Nanobody substitutions against Toxin RelG

The target is Toxin RelG: MKYSVEYVPKVIKQLRKMDAQSSRLLLQWINKNIVHCEDPRSSGKALTGNYSGFWRYRVGQFRIITKIEDDKLIILVISIDHRKNIYR

The starting nanobody, numbered sequentially along its chain: EVQLVESGGGLVQPGGSLRLSCAASGFTIDVYNIGWFRQAPGQEREFVALILGGVDITDYSDSAKGRFTISRDNAKNTVYLQMNSLKPEDTGVYFCAAVRYLIVSRNAERYKYWGQGTQVTVSS

All structures and outcomes here come from computer prediction rather than laboratory measurement.

Step 1. What is the predicted effect on binding of R106I, in the binder's CDR3 loop?

Result: Strongly negative. In the starting design, binder R106 rests against H36 in a target loop. With the shorter, branched isoleucine, the complex cannot be placed reliably, so there are no new contacts to explain the loss. The starting design remains the running best.

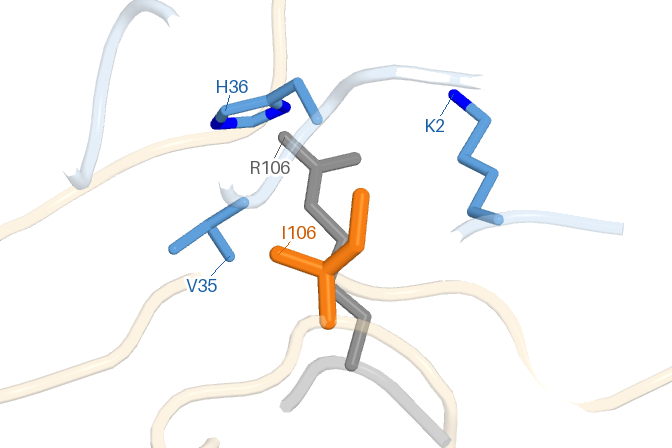
Binder R106I near target K2, V35 and H36, with the old side chain gray, the new one orange and target residues blue. Throughout, dashed lines are the polar contacts of just the one model drawn; a bond that most other predictions lack is treated as absent in the text.

Step 2. Does the CDR3 variant V104Q with R106Q gain or lose predicted affinity compared with the running best?

Result: It loses predicted affinity and is dropped. Binder Q104 keeps valine's backbone hydrogen bond to target V5 and its contact with target V35, and adds hydrogen bonds to target Y7 and N31. Binder Q106 still meets target H36, while binder I57 loses target N31. The extra bonds may not repay the cost of putting a polar group beside a hydrophobic one, though neither substitution is tested alone.

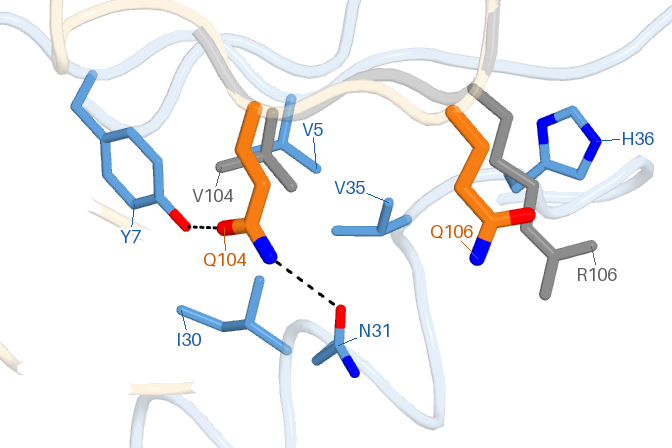
Binder V104Q and R106Q with target V5, Y7, N31, V35 and H36.

Step 3. Would swapping the running best for a variant with R106I and R110K improve predicted binding?

Result: No, a large setback. Binder R110, also in CDR3, had hydrogen-bonded to target S4 and the backbone of target K72 while lying against target I74. The variant has no dependable binding arrangement. R106I did the same alone, so this says little about lysine at 110.

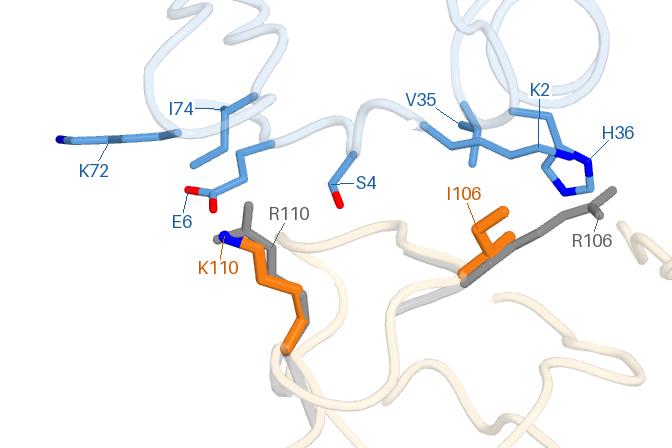
Binder R106I and R110K with target S4, H36, K72 and I74.

Step 4. How is L102R in CDR3 predicted to affect binding?

Result: Positive. Like leucine, binder R102 makes a backbone hydrogen bond with target Y7 and touches target I12. It gives up packing against Y7, which binder V104 picks up, and forms a salt bridge with E6 on the same target strand. That pairing of opposite charges plausibly helps in this setting. L102R joins the running best.

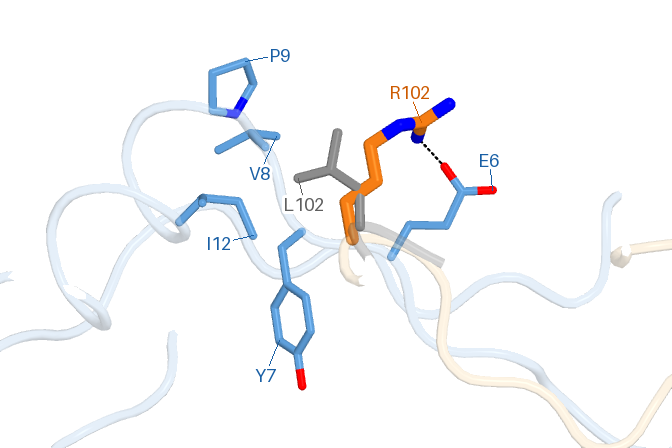
Binder L102R with target E6, Y7, P9 and I12.

Step 5. Is affinity expected to rise or fall with I57F in CDR2 and N107P in CDR3?

Result: It is expected to fall sharply, and neither is kept. Binder I57 had lain along a target helix at R24, L27, Q28 and N31, and binder N107 had hydrogen-bonded to target S4 and the backbone of target K2. No trustworthy pose emerges for the variant. Proline removes a hydrogen-bonding side chain and constrains the loop, but either substitution could be responsible.

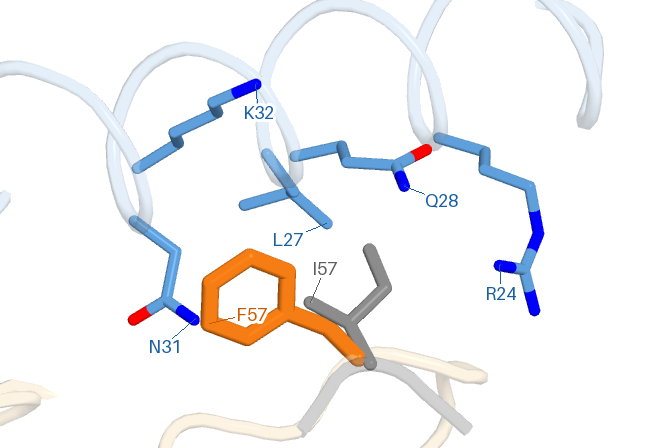
Binder I57F, overlaid on the earlier design's pose, with target R24, L27, Q28 and N31.

Step 6. Would I57F alone be a predicted improvement on the running best?

Result: No, a large setback. The prediction again fails to settle on a pose, so the proline is not needed for that outcome. In this version of the binder, the larger ring may not fit where isoleucine met the target helix.

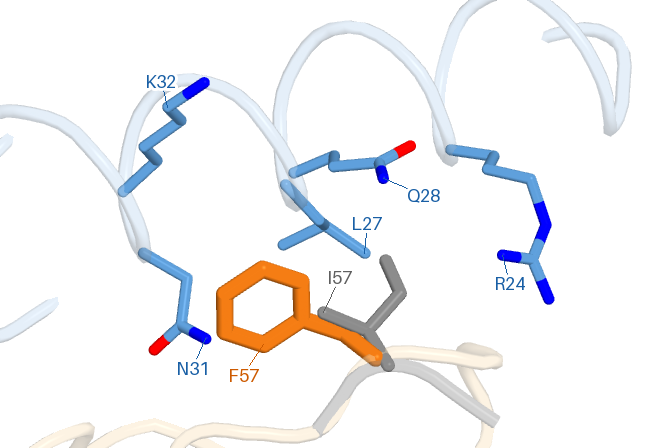
Binder I57F alone, placed on the earlier design's pose, beside target R24, L27, Q28 and N31.

Step 7. What is the computed effect on binding of I57Y, T58S and R110L together?

Result: Strongly negative, and all are discarded. Binder Y57 keeps target L27, Q28 and N31 but loses R24. Binder S58 lacks the backbone hydrogen bond that T58 made to target N31. Binder L110 only grazes target S4, without arginine's hydrogen bonds or its contact with target I74. Both CDR2 and CDR3 give something up, so the blame cannot be assigned.

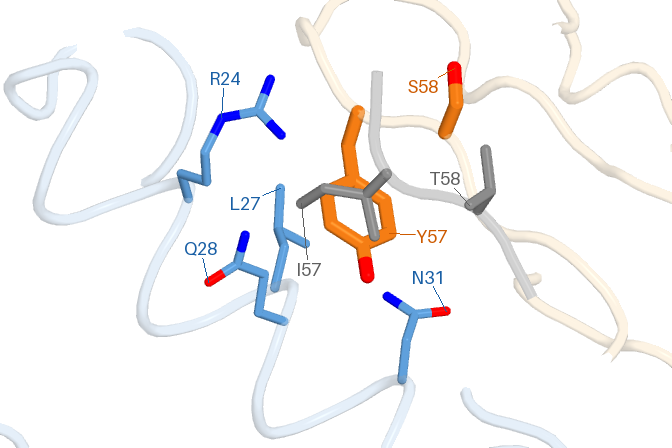
Binder I57Y and T58S with target R24, L27, Q28 and N31.

Step 8. Does pairing V55F in CDR2 with R106H gain or lose modelled affinity?

Result: It gains modelled affinity. Binder V55 had only brushed target R24 and L27, whereas F55 settles against target L15 and L27, both helical leucines. Binder H106 preserves the contact with target H36. Elsewhere, binder R110 adds a hydrogen bond to the backbone of target L73, and binder I57 loses target N31. Better hydrophobic coverage is a likely contributor, though the histidine may matter too. Both are carried forward.

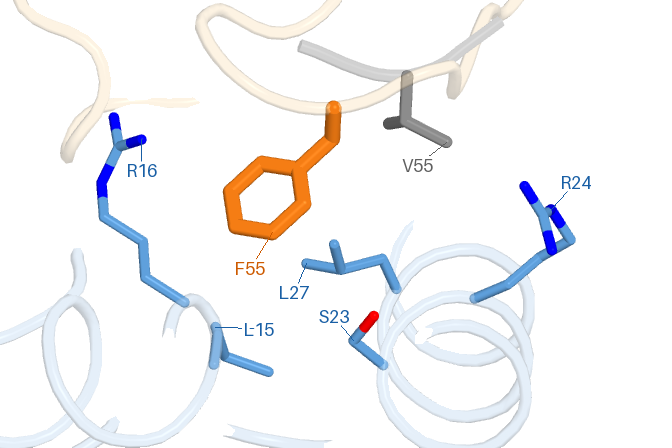
Binder V55F with target L15, R16, R24 and L27.

Step 9. Would returning to leucine with R102L improve predicted binding?

Result: Yes, an improvement, and it is kept. The salt bridge to target E6 disappears, but binder L102 retains the backbone bond and packs against target P9 as well as Y7 and I12. Binder F55 also reaches target R16. This reverses the preference of step 4, suggesting that the better residue at 102 depends on the rest of the binder, which now carries F55 and H106.

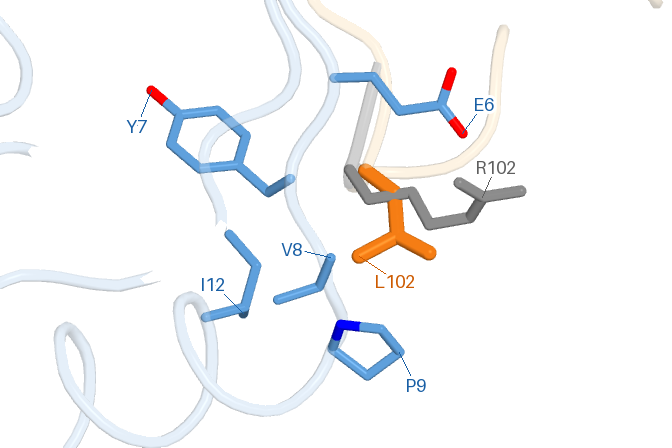
Binder R102L with target E6, Y7, P9 and I12.

Step 10. How are F55L and D59L, both in CDR2, predicted to affect binding?

Result: Negatively, so neither is kept. Binder L55 holds target R16 but loses L15 and L27. Binder L59 sits against target N31, which aspartate had scarcely reached, and binder H106 gains a hydrogen bond to it. Meanwhile binder I57 loses target Q28, and binder L102 loses target I12. The new contacts apparently do not replace the lost packing.

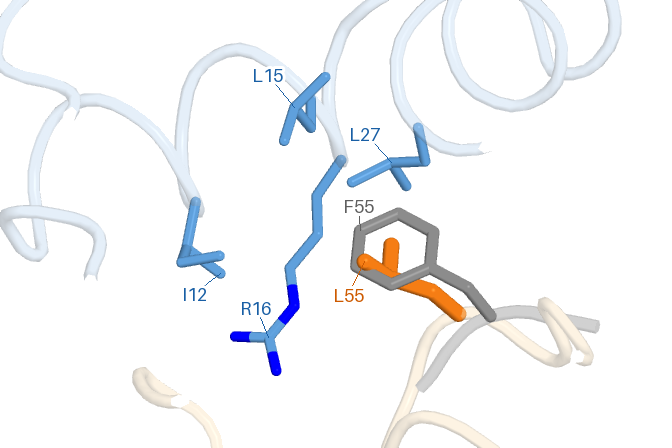
Binder F55L with target I12, L15, R16 and L27.

Step 11. Does I57E gain or lose predicted affinity relative to the running best?

Result: Neither; predicted affinity is roughly conserved. Binder E57 touches target R24, L27 and Q28 as isoleucine did, and adds a salt bridge to R24, while binder L102 loses target I12. The gains and costs may cancel. This partly polar helix face seems to tolerate a charge, but I57 stays.

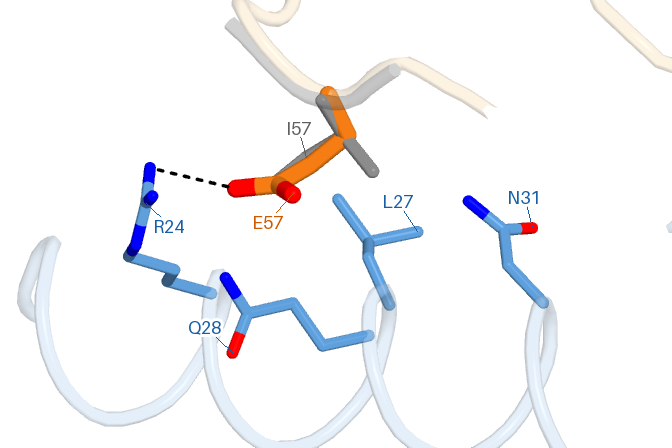
Binder I57E with target R24, L27, Q28 and N31.

Step 12. Would swapping in Y101I, in CDR3, improve modelled binding?

Result: No, it is a lateral change. Binder Y101 had leaned on target I12, while I101 makes just glancing contact with target Y7, I12 and R16. The ring's packing seems to contribute little here. The running best keeps Y101.

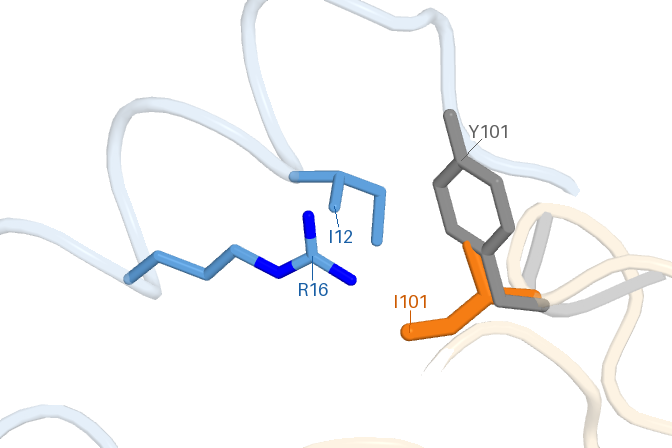
Binder Y101I with target I12 and R16.

Step 13. What is the predicted effect of V104S on binding?

Result: Strongly negative, so valine stays. Binder S104 retains the backbone bond to target V5 and adds a hydrogen bond to target N31, but loses valine's packing against target Y7 and V35. As glutamine suggested in step 2, this site appears to value a compact hydrophobic side chain over extra hydrogen bonds.

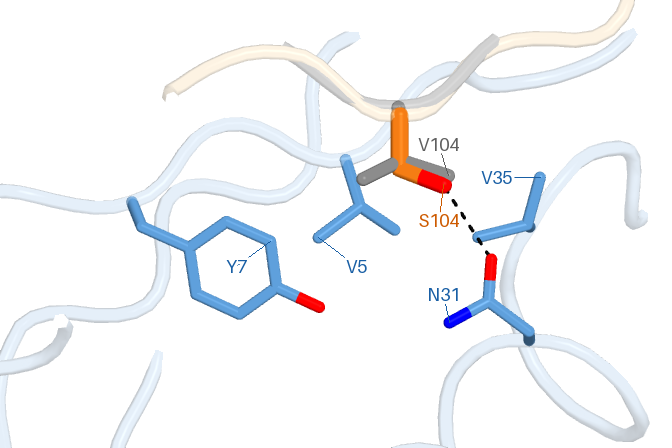
Binder V104S with target V5, Y7, N31 and V35.

Step 14. Do L102H, H106L and R110Y together raise or lower expected affinity?

Result: They lower expected affinity greatly and are set aside. Binder H102 keeps its backbone bond and target I12, but trades packing on target Y7 and P9 for E6. Binder L106 still meets target H36. Binder Y110 loses the hydrogen bonds to target S4 and L73, and binder N107 loses those to target K2 and S4, although binder Y101 gains contact with target R16. The thinner polar network is one plausible cause.

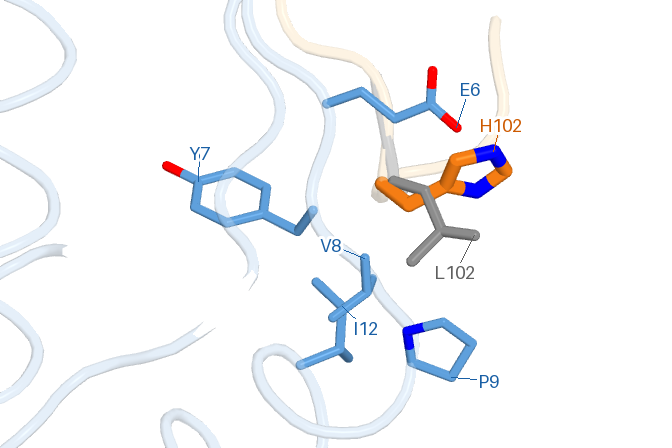
Binder L102H with target E6, Y7, P9 and I12.

Step 15. Would a variant with L102R and N107P improve on the running best's predicted binding?

Result: No, a large setback. Binder L102 had covered target Y7, P9 and I12, and binder N107 had bonded to target K2 and S4; now the placement is uncertain. Arginine at 102 gave a defined complex before, which points toward the proline, perhaps through lost hydrogen bonds or a distorted loop.

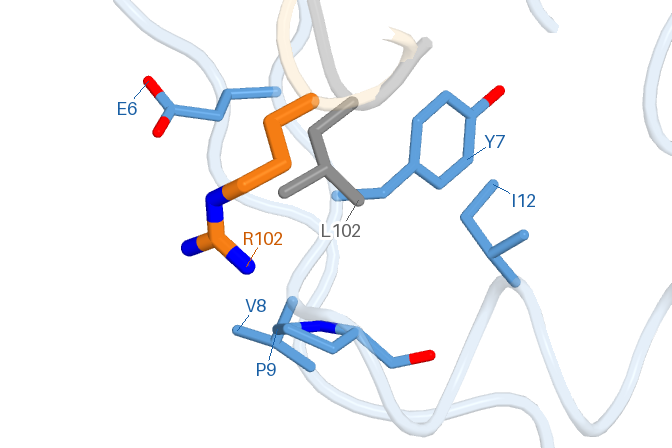
Binder L102R, superimposed on the earlier design's pose, with target E6, Y7, P9 and I12.

Step 16. What is the modelled effect of V104K on binding?

Result: Strongly negative, and it is rejected. No convincing complex is predicted, so lysine's contacts are unknown. A long, charged side chain probably suits the spot beside target Y7 and V35 poorly, in keeping with the serine and glutamine variants.

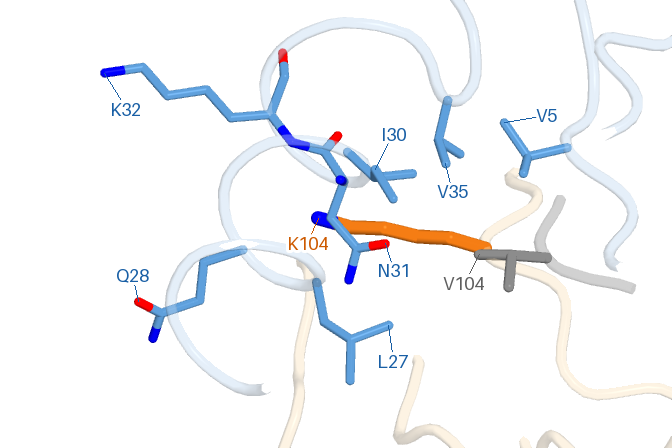
Binder V104K, laid onto the earlier design's pose, with target V5, I30, N31 and V35.

Step 17. Does the variant with F55Q and V104Y gain or lose predicted affinity?

Result: It loses a great deal of predicted affinity and is dropped. Glutamine removes the ring that lay on target L15, R16 and L27, and tyrosine adds bulk where valine met target Y7 and V35. Either could hurt, and the modelled arrangement is too uncertain to show how.

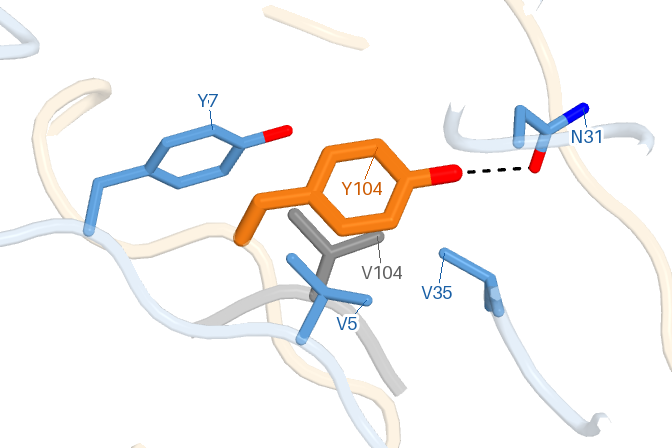
Binder V104Y with target V5, Y7, N31 and V35.

Step 18. Would adopting Y101R and N107R improve computed binding?

Result: No, it is a sideways move, and the running best stands. Binder R101 gives up target I12 and brings a positive charge near target R16. Binder R107 keeps the bond to target K2's backbone but loses target S4, and binder R110 loses its bond to target L73. The contacts do not explain why this costs so little.

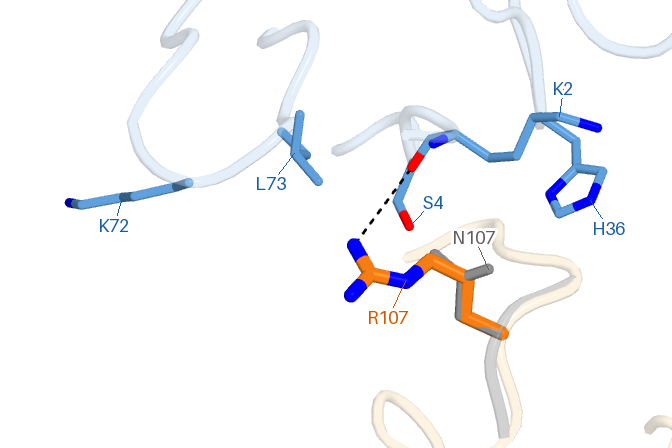
Binder N107R with target K2, S4, H36, K72 and L73.

Step 19. What is the predicted effect on binding of V31D in CDR1, I57F in CDR2 and R100S in CDR3?

Result: Positive, and all three are kept. Binder F57 retains target L27 and Q28 and exchanges R24 for N31. Binder positions 31 and 100 make no lasting target contact before or after, so any effect of theirs is presumably indirect. I57F fared very poorly in step 6, but the binder has since changed at 55, 102 and 106 as well. The ring's fit seems to depend on context, and no single substitution can take the credit.

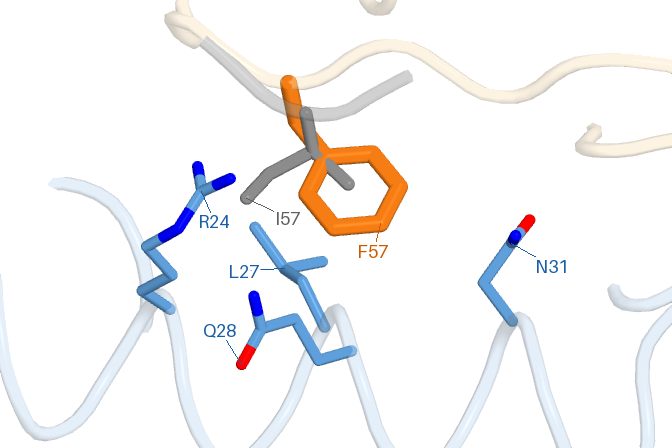
Binder I57F with target R24, L27, Q28 and N31.

The best design overall comes from step 19 and has this sequence: EVQLVESGGGLVQPGGSLRLSCAASGFTIDDYNIGWFRQAPGQEREFVALILGGFDFTDYSDSAKGRFTISRDNAKNTVYLQMNSLKPEDTGVYFCAAVSYLIVSHNAERYKYWGQGTQVTVSS

It differs from the start by V31D, V55F, I57F, R100S and R106H. It is predicted to bind far better than the start, and its interface is modelled with confidence.

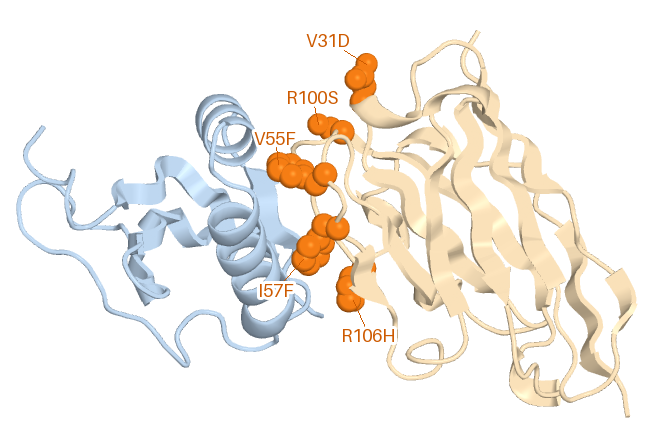
The whole final complex, with the target pale blue, the binder pale orange and side chains that differ from the start as orange spheres.

What does RelG want from a binder? The predictions favor a CDR3 that runs along the target's strand, with binder positions 102 and 104 bonded backbone to backbone with target Y7 and V5. At 104 they favor compact, hydrophobic valine against target V35. At 102 they favor leucine over target Y7, P9 and I12 once F55 and H106 are present, although arginine is preferred in the starting background. Further along, binder S105, N107 and R110 supply hydrogen bonds around target S4, with R110 also reaching the backbone of target K72 and L73. Histidine or arginine at binder 106 suits target H36.

On the target's helices, the predictions favor phenylalanine at binder 55, covering target L15 and L27. Binder 57 accepts isoleucine or glutamate, while phenylalanine does well only in the final combination. Binder 101 is comparatively tolerant.

The predictions disfavor polar or charged residues at binder 104 and isoleucine at 106. Variants with tyrosine at 104, proline at 107 or a replacement for R110 also fare badly, though always alongside other substitutions. An added hydrogen bond or salt bridge does not reliably improve predicted binding, especially when it costs hydrophobic packing.